Antibody Fv variants against a Prevotella resolvase HTH domain-containing protein

A methionine near the end of a helix lies among lysines, a tyrosine and a glutamine at the site considered here. The target is a resolvase HTH domain-containing protein from Prevotella, possibly one domain of it, and the binder is an antibody Fv. All structures and binding effects described here are computed, and none is an experimental measurement.

Target sequence: MRLITLEQEEEVVRLYRSEKYTIKQICKMTGVLSEQTIYRILRERNIPKREIRIITKKISVSLDHETELILDKIKAKNLSKYICDIIKKQELLTK

Starting Fv: VH: QITLKESGPTLVKPTQTLTLTCTFSGFSPNDGNMMFSWIRQPPGKALEWLALIFTVGNTSNNPSLKSRLTVTKDTSKNQVVLTMTNMDPVDTATYYCARTTPNLSLDYWGQGTLVTVSS VL: DIQMTQSPSSLSTSVGDRVTITCRASQGIDDDLAWYQQKPGKAPKLLIYEATNLQSGVASRFSGSGSGTDFTFTISSLQPEDVATYFCQQSKGRRFTFGQGTKLEIK

Binder residues are labelled HC (heavy chain) or LC (light chain), and unlabelled residues belong to the target. Numbering runs sequentially along each chain and follows no antibody scheme. In the starting model, CDR-H1 meets target K20, Y21 and M29, CDR-H2 spans E7, Q8, E11 and K28 to G31, and CDR-H3 covers Y21, Q25, K28 and M29. Each variant is compared with the parent sequence, the best design up to that point.

The first mutation, HC G32→D, replaces a CDR-H1 glycine whose backbone hydrogen-bonds to target Y21. Predicted affinity increases, and this variant becomes the parent sequence. The aspartate forms salt bridges with R14 and K20, lies against Y21 and hydrogen-bonds to it, and adds a backbone bond to R14, while HC N30 loses its bond to K20. A carboxylate between two basic side chains probably explains the gain.

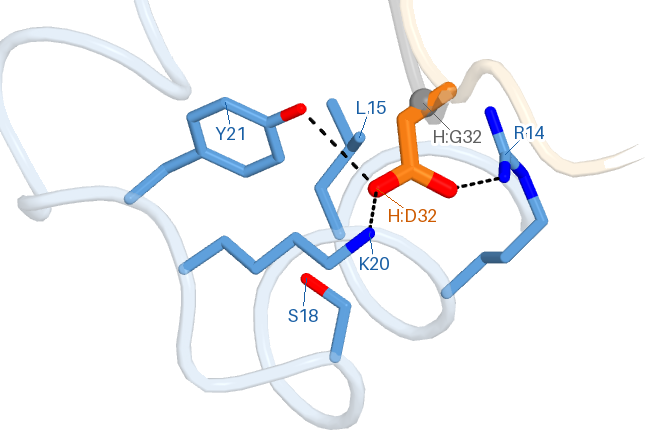
HC G32→D, with the old residue in gray, the new side chain in orange and target R14, L15, S18, K20 and Y21 in blue. Here and below, any dashes link polar atoms that lie close in one sampled model; some don't hold up in repeat predictions, and the text doesn't count them.

HC V56→T alters a CDR-H2 valine resting on target E7 and E11, and comes with LC I29→D at a position lacking steady target contact. Predicted binding is much weaker. The threonine hydrogen-bonds to the T30 backbone, while HC N58 loses both that bond and its contact with Q8. The hydroxyl may displace the asparagine, or the new charge may disturb CDR-L1, but the two effects cannot be separated.

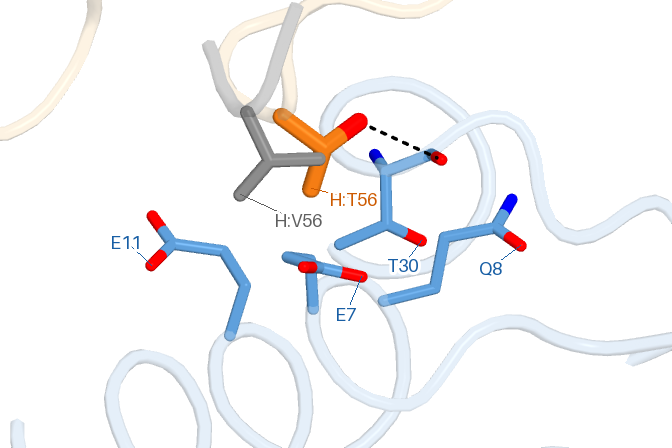
HC V56→T with target E7, Q8, E11 and T30, the parent overlaid on the variant's pose.

In CDR-H3, HC T100→V and HC N103→Y replace a threonine with no persistent target contact and an asparagine that grazes K28. Predicted affinity is essentially unchanged, and the parent sequence stays. The valine also finds no partner and the tyrosine only brushes Q25 and K28, so both positions appear peripheral.

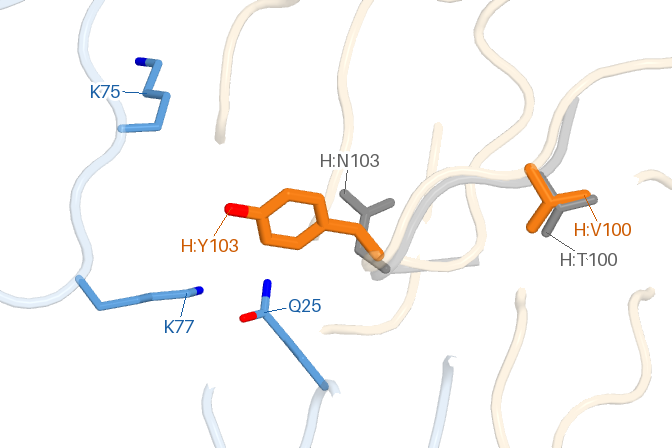
HC N103→Y and HC T100→V with target Q25, K75 and K77, the parent overlaid on the variant's pose.

Another variant pairs HC T55→E with HC N58→S in CDR-H2. The threonine lightly touches target E11 and R14, while the asparagine contacts Q8 and hydrogen-bonds to the T30 backbone. The pair is predicted to destabilize the complex. Serine keeps neither contact, probably because it is too short, and the glutamate lies against E11, where like charges may repel.

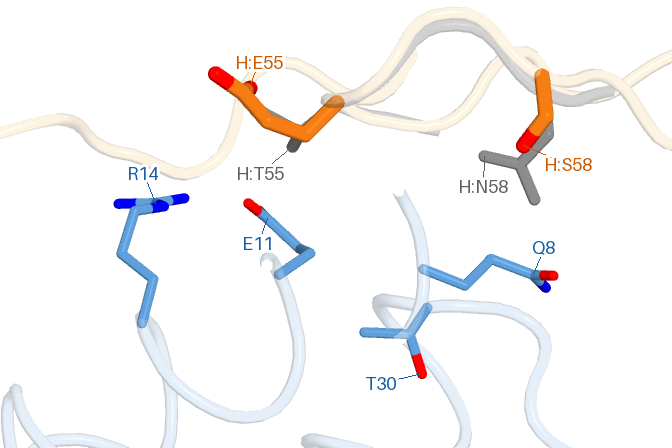
HC T55→E and HC N58→S with target Q8, E11, R14 and T30.

HC D32→Q replaces the aspartate engaging target R14, K20 and Y21, while HC M35→W replaces a CDR-H1 methionine lying against M29. Predicted affinity decreases sharply. The Fv cannot be placed reliably, so there are no contacts to interpret. Lost charge and added bulk are both plausible causes.

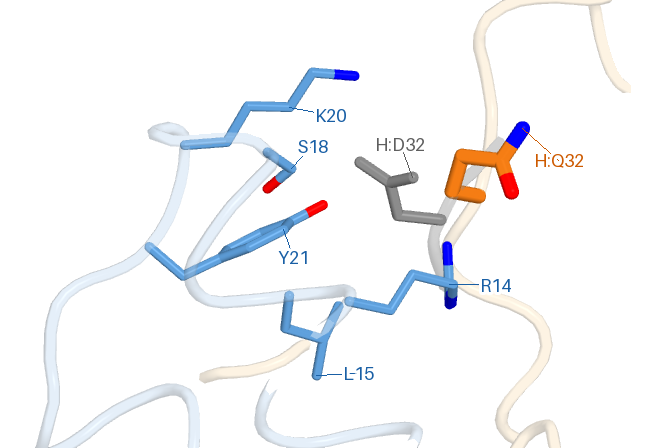
HC D32→Q with target R14, L15, S18, K20 and Y21, the variant overlaid on the parent's pose.

HC N30→D changes a residue that skims target K20, and HC M35→G removes the side chain meeting M29. Together they are predicted to destabilize the complex greatly. The Fv shifts, neither new residue holds a target contact, and HC D32 loses both salt bridges, although HC N33 and LC R94 gain hydrogen bonds. The space left by the methionine may permit this movement, but the aspartate could also contribute.

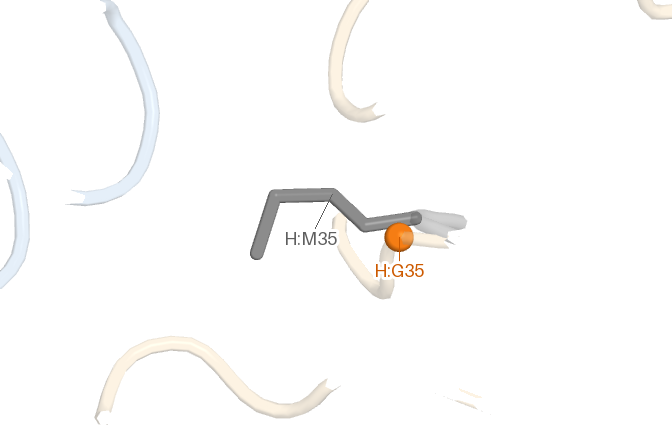
HC M35→G, the parent overlaid on the variant's pose, with no target residue near enough to draw.

HC F54→M replaces the CDR-H2 ring covering target M29, T30 and G31, and HC N58→Y replaces the amide at Q8 and T30. Predicted binding is weaker. Both new side chains make only glancing contact, and the hydrogen bond to T30 disappears, suggesting a looser fit over the helix end.

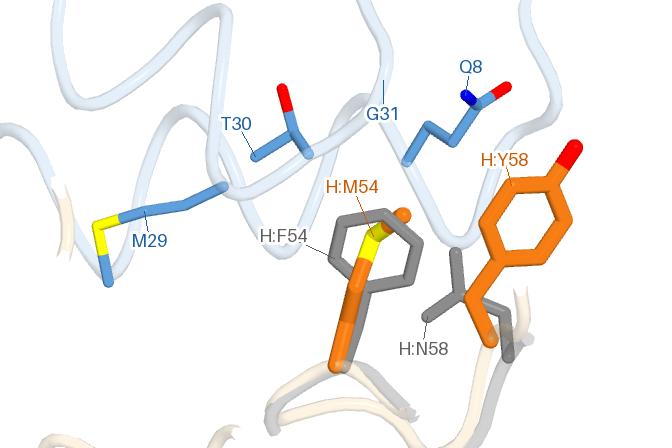
HC F54→M and HC N58→Y with target Q8, M29, T30 and G31, the parent overlaid on the variant's pose.

The same asparagine changes in HC N58→P, alongside LC D32→Y at the CDR-L1 aspartate that pairs with target K28. A large decrease in predicted affinity follows. Proline still touches Q8 but cannot donate a hydrogen bond to T30. The tyrosine contacts K24 and K28 and hydrogen-bonds to K24, yet offers no salt bridge. Either missing interaction could contribute.

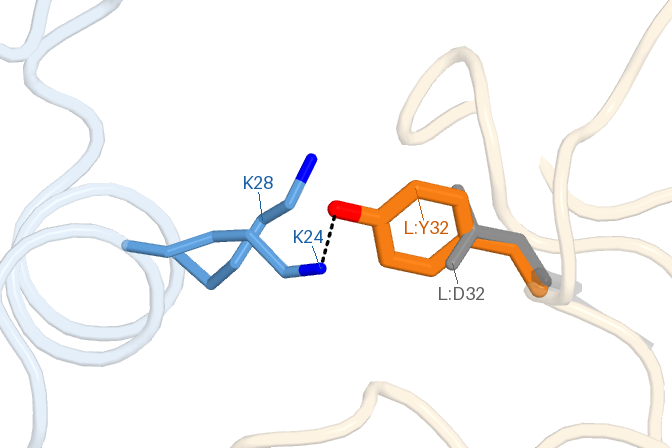
LC D32→Y with target K24 and K28, the parent overlaid on the variant's pose.

HC M35→W alone exchanges the methionine beside target M29 for tryptophan. Predicted binding is far weaker, and no dependable arrangement of the complex emerges. The indole is probably too large for the space. This mutation suffices for a large loss, so its earlier pairing says little about HC D32→Q.

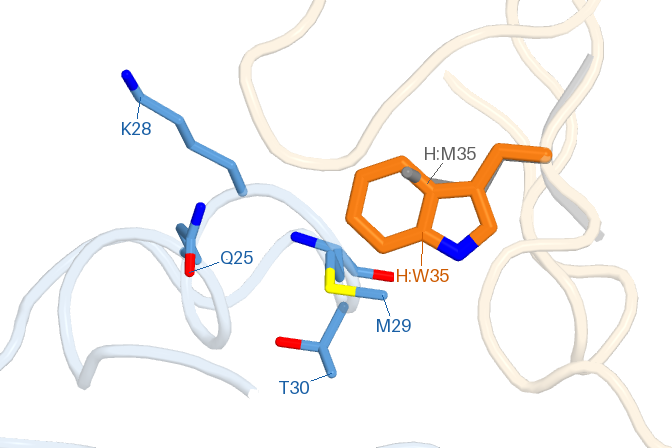
HC M35→W with target Q25, K28, M29 and T30, the variant overlaid on the parent's pose.

HC L104→E puts an acid in place of the CDR-H3 leucine lying along target K28. Predicted affinity stays about level, and the mutation is not kept. The glutamate preserves the packing and adds a salt bridge to K28. The cost of desolvating it may offset that gain, particularly as LC D32 already pairs with this lysine.

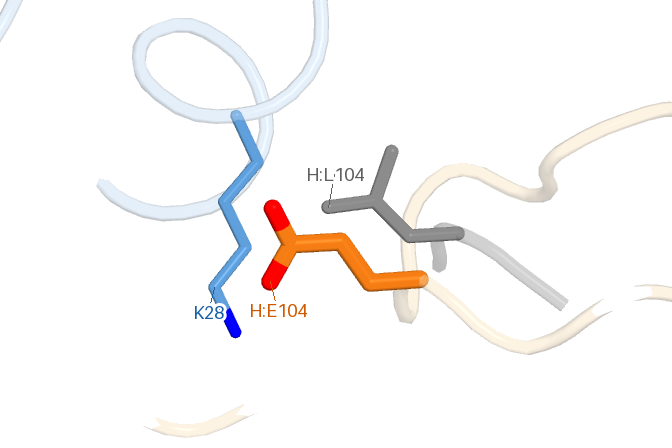
HC L104→E with target K28.

HC F54→M, now on its own, replaces the ring over target M29, T30 and G31. Predicted binding is comparable, and the parent sequence retains phenylalanine. Methionine covers the same residues, so an aromatic ring seems unnecessary. The earlier loss with this mutation therefore points to HC N58→Y, alone or through the combination.

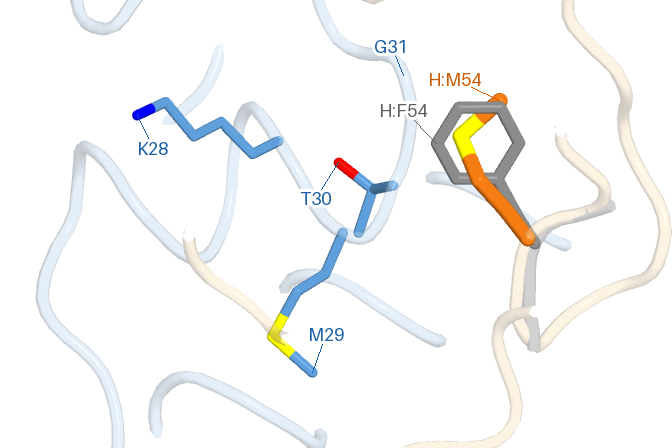
HC F54→M with target K28, M29, T30 and G31, the parent overlaid on the variant's pose.

HC P102→Q and HC N103→Y replace a CDR-H3 proline resting on target Y21, Q25 and M29 and the asparagine grazing K28. The pair is predicted to stabilize the complex, and both mutations enter the parent sequence. Glutamine keeps the proline's partners, while tyrosine remains marginal. Elsewhere, HC F54 reaches K28 and HC T55 hydrogen-bonds to E11 and the M29 backbone, though HC D32 loses its backbone bond to R14. The local contacts do not explain the gain, which may reflect a subtle reseating of the loops.

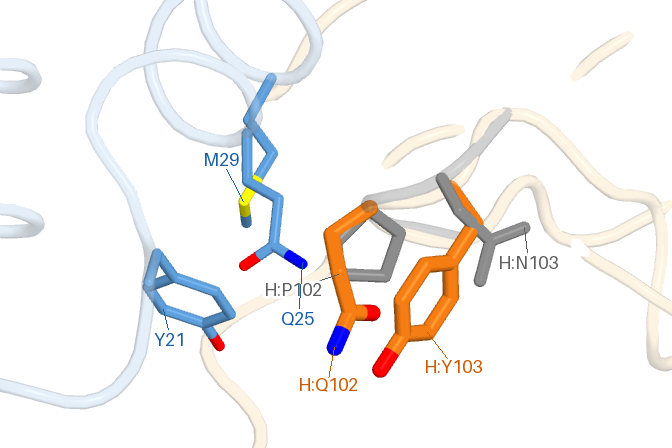
HC P102→Q and HC N103→Y with target Y21, Q25 and M29, the previous parent overlaid on the variant's pose.

HC M35→Q substitutes an amide for the methionine contacting target M29. Predicted affinity increases, and the mutation is carried forward. Glutamine hydrogen-bonds to the K28 backbone, although HC F54 loses contact with K28 and HC T55 with E11. It probably suits this position because it is close to methionine in size and can also satisfy a backbone carbonyl near the helix end.

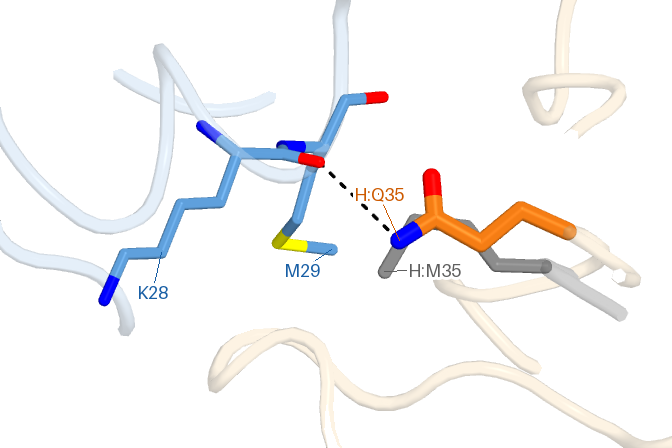
HC M35→Q with target K28 and M29.

HC L104→Q changes the leucine alongside target K28. There is little difference in predicted binding, and leucine stays. The new glutamine keeps the packing and hydrogen-bonds to the K28 backbone, but HC Q35 loses its own bond there. One interaction appears simply to replace the other.

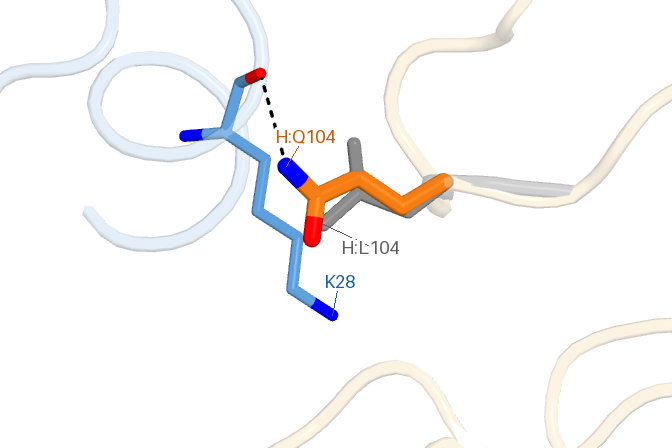
HC L104→Q with target K28, the parent overlaid on the variant's pose.

HC Q102→W enlarges the residue against target Q25 and M29, and LC L54→E alters a CDR-L2 leucine with no steady target contact. Predicted affinity decreases substantially. Tryptophan touches Y21, Q25 and M29, but HC N33 loses M29 and LC R94 approaches the like-charged target R2. Crowding, repulsion or an indirect effect of the glutamate could be responsible.

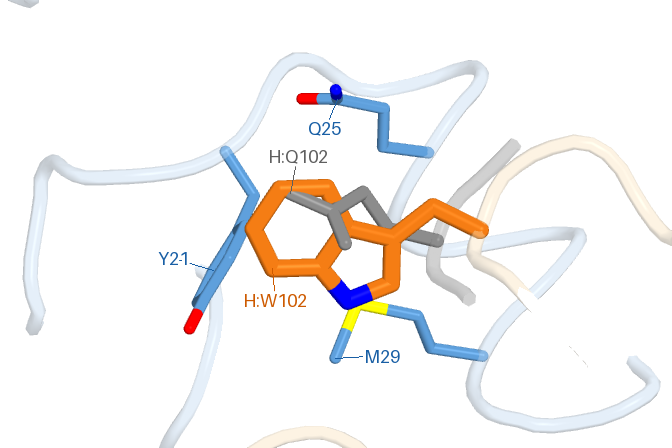
HC Q102→W with target Y21, Q25 and M29.

HC F54→D places a carboxylate where the ring covers target M29, T30 and G31. This mutation is predicted to destabilize the complex severely. Aspartate scarcely reaches that surface, and HC Q35 and HC N58 both lose their hydrogen bonds to the target backbone, despite some contacts gained elsewhere. Since methionine is tolerated, the position probably needs nonpolar bulk.

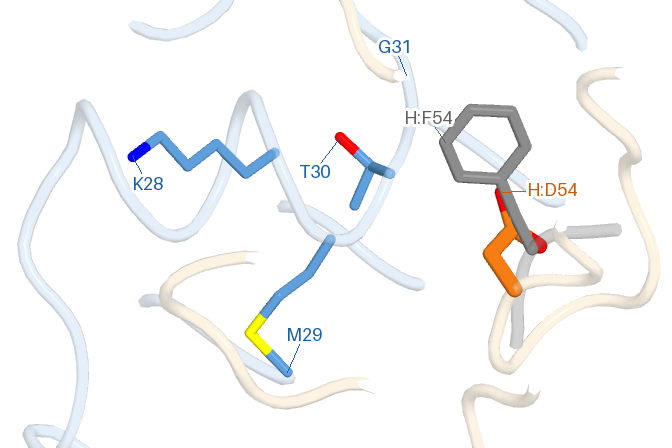
HC F54→D with target K28, M29, T30 and G31.

HC Q35→F replaces the amide bonded to the target K28 backbone, and LC D32→Y replaces the aspartate now pairing with both K24 and K28. Predicted binding is much weaker, and the placement of the Fv is too uncertain to assign contacts. The result is consistent with limited room at HC position 35 and a preference for an acid at LC position 32, but isolates neither.

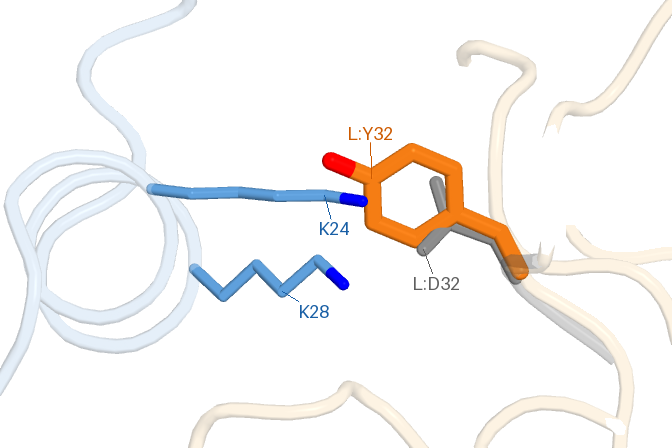
LC D32→Y with target K24 and K28, the variant overlaid on the parent's pose.

The best design of the series carries HC G32→D, HC M35→Q, HC P102→Q and HC N103→Y. Its predicted binding is much stronger than that of the starting Fv, and its interface is modelled with confidence.

Final Fv: VH: QITLKESGPTLVKPTQTLTLTCTFSGFSPNDDNMQFSWIRQPPGKALEWLALIFTVGNTSNNPSLKSRLTVTKDTSKNQVVLTMTNMDPVDTATYYCARTTQYLSLDYWGQGTLVTVSS VL: DIQMTQSPSSLSTSVGDRVTITCRASQGIDDDLAWYQQKPGKAPKLLIYEATNLQSGVASRFSGSGSGTDFTFTISSLQPEDVATYFCQQSKGRRFTFGQGTKLEIK

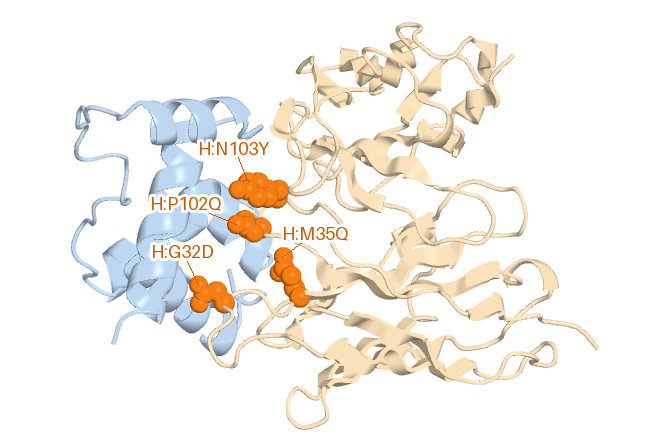
The whole final complex, with the target in pale blue, the binder in pale orange and side chains that differ from the start as orange spheres.

The predictions favor a binder that covers the helix end at target K28 to G31 and places acids at the basic patches beside it. An aspartate at HC position 32 engages R14, K20 and Y21. LC D31 pairs with K24 and LC D32 with K24 and K28, although no single mutation tests either. Between these patches, the models prefer glutamine at HC position 35, bonded to the K28 backbone, and a large nonpolar residue, phenylalanine or methionine, at HC position 54.

Paired mutations give more tentative support to HC N58 at the T30 backbone, HC V56 against E7, Q8 and E11, and HC Q102 against Q25 and M29, accompanied by HC Y103. HC position 104 accepts leucine, glutamate or glutamine, and an extra polar bond there brings no clear predicted gain. The clearest things to avoid are tryptophan at HC position 35 and aspartate at HC position 54. Variants that strip the side chain from HC position 35, put phenylalanine there, or replace HC N58 or LC D32 also have weaker predicted binding, though each carries a second mutation.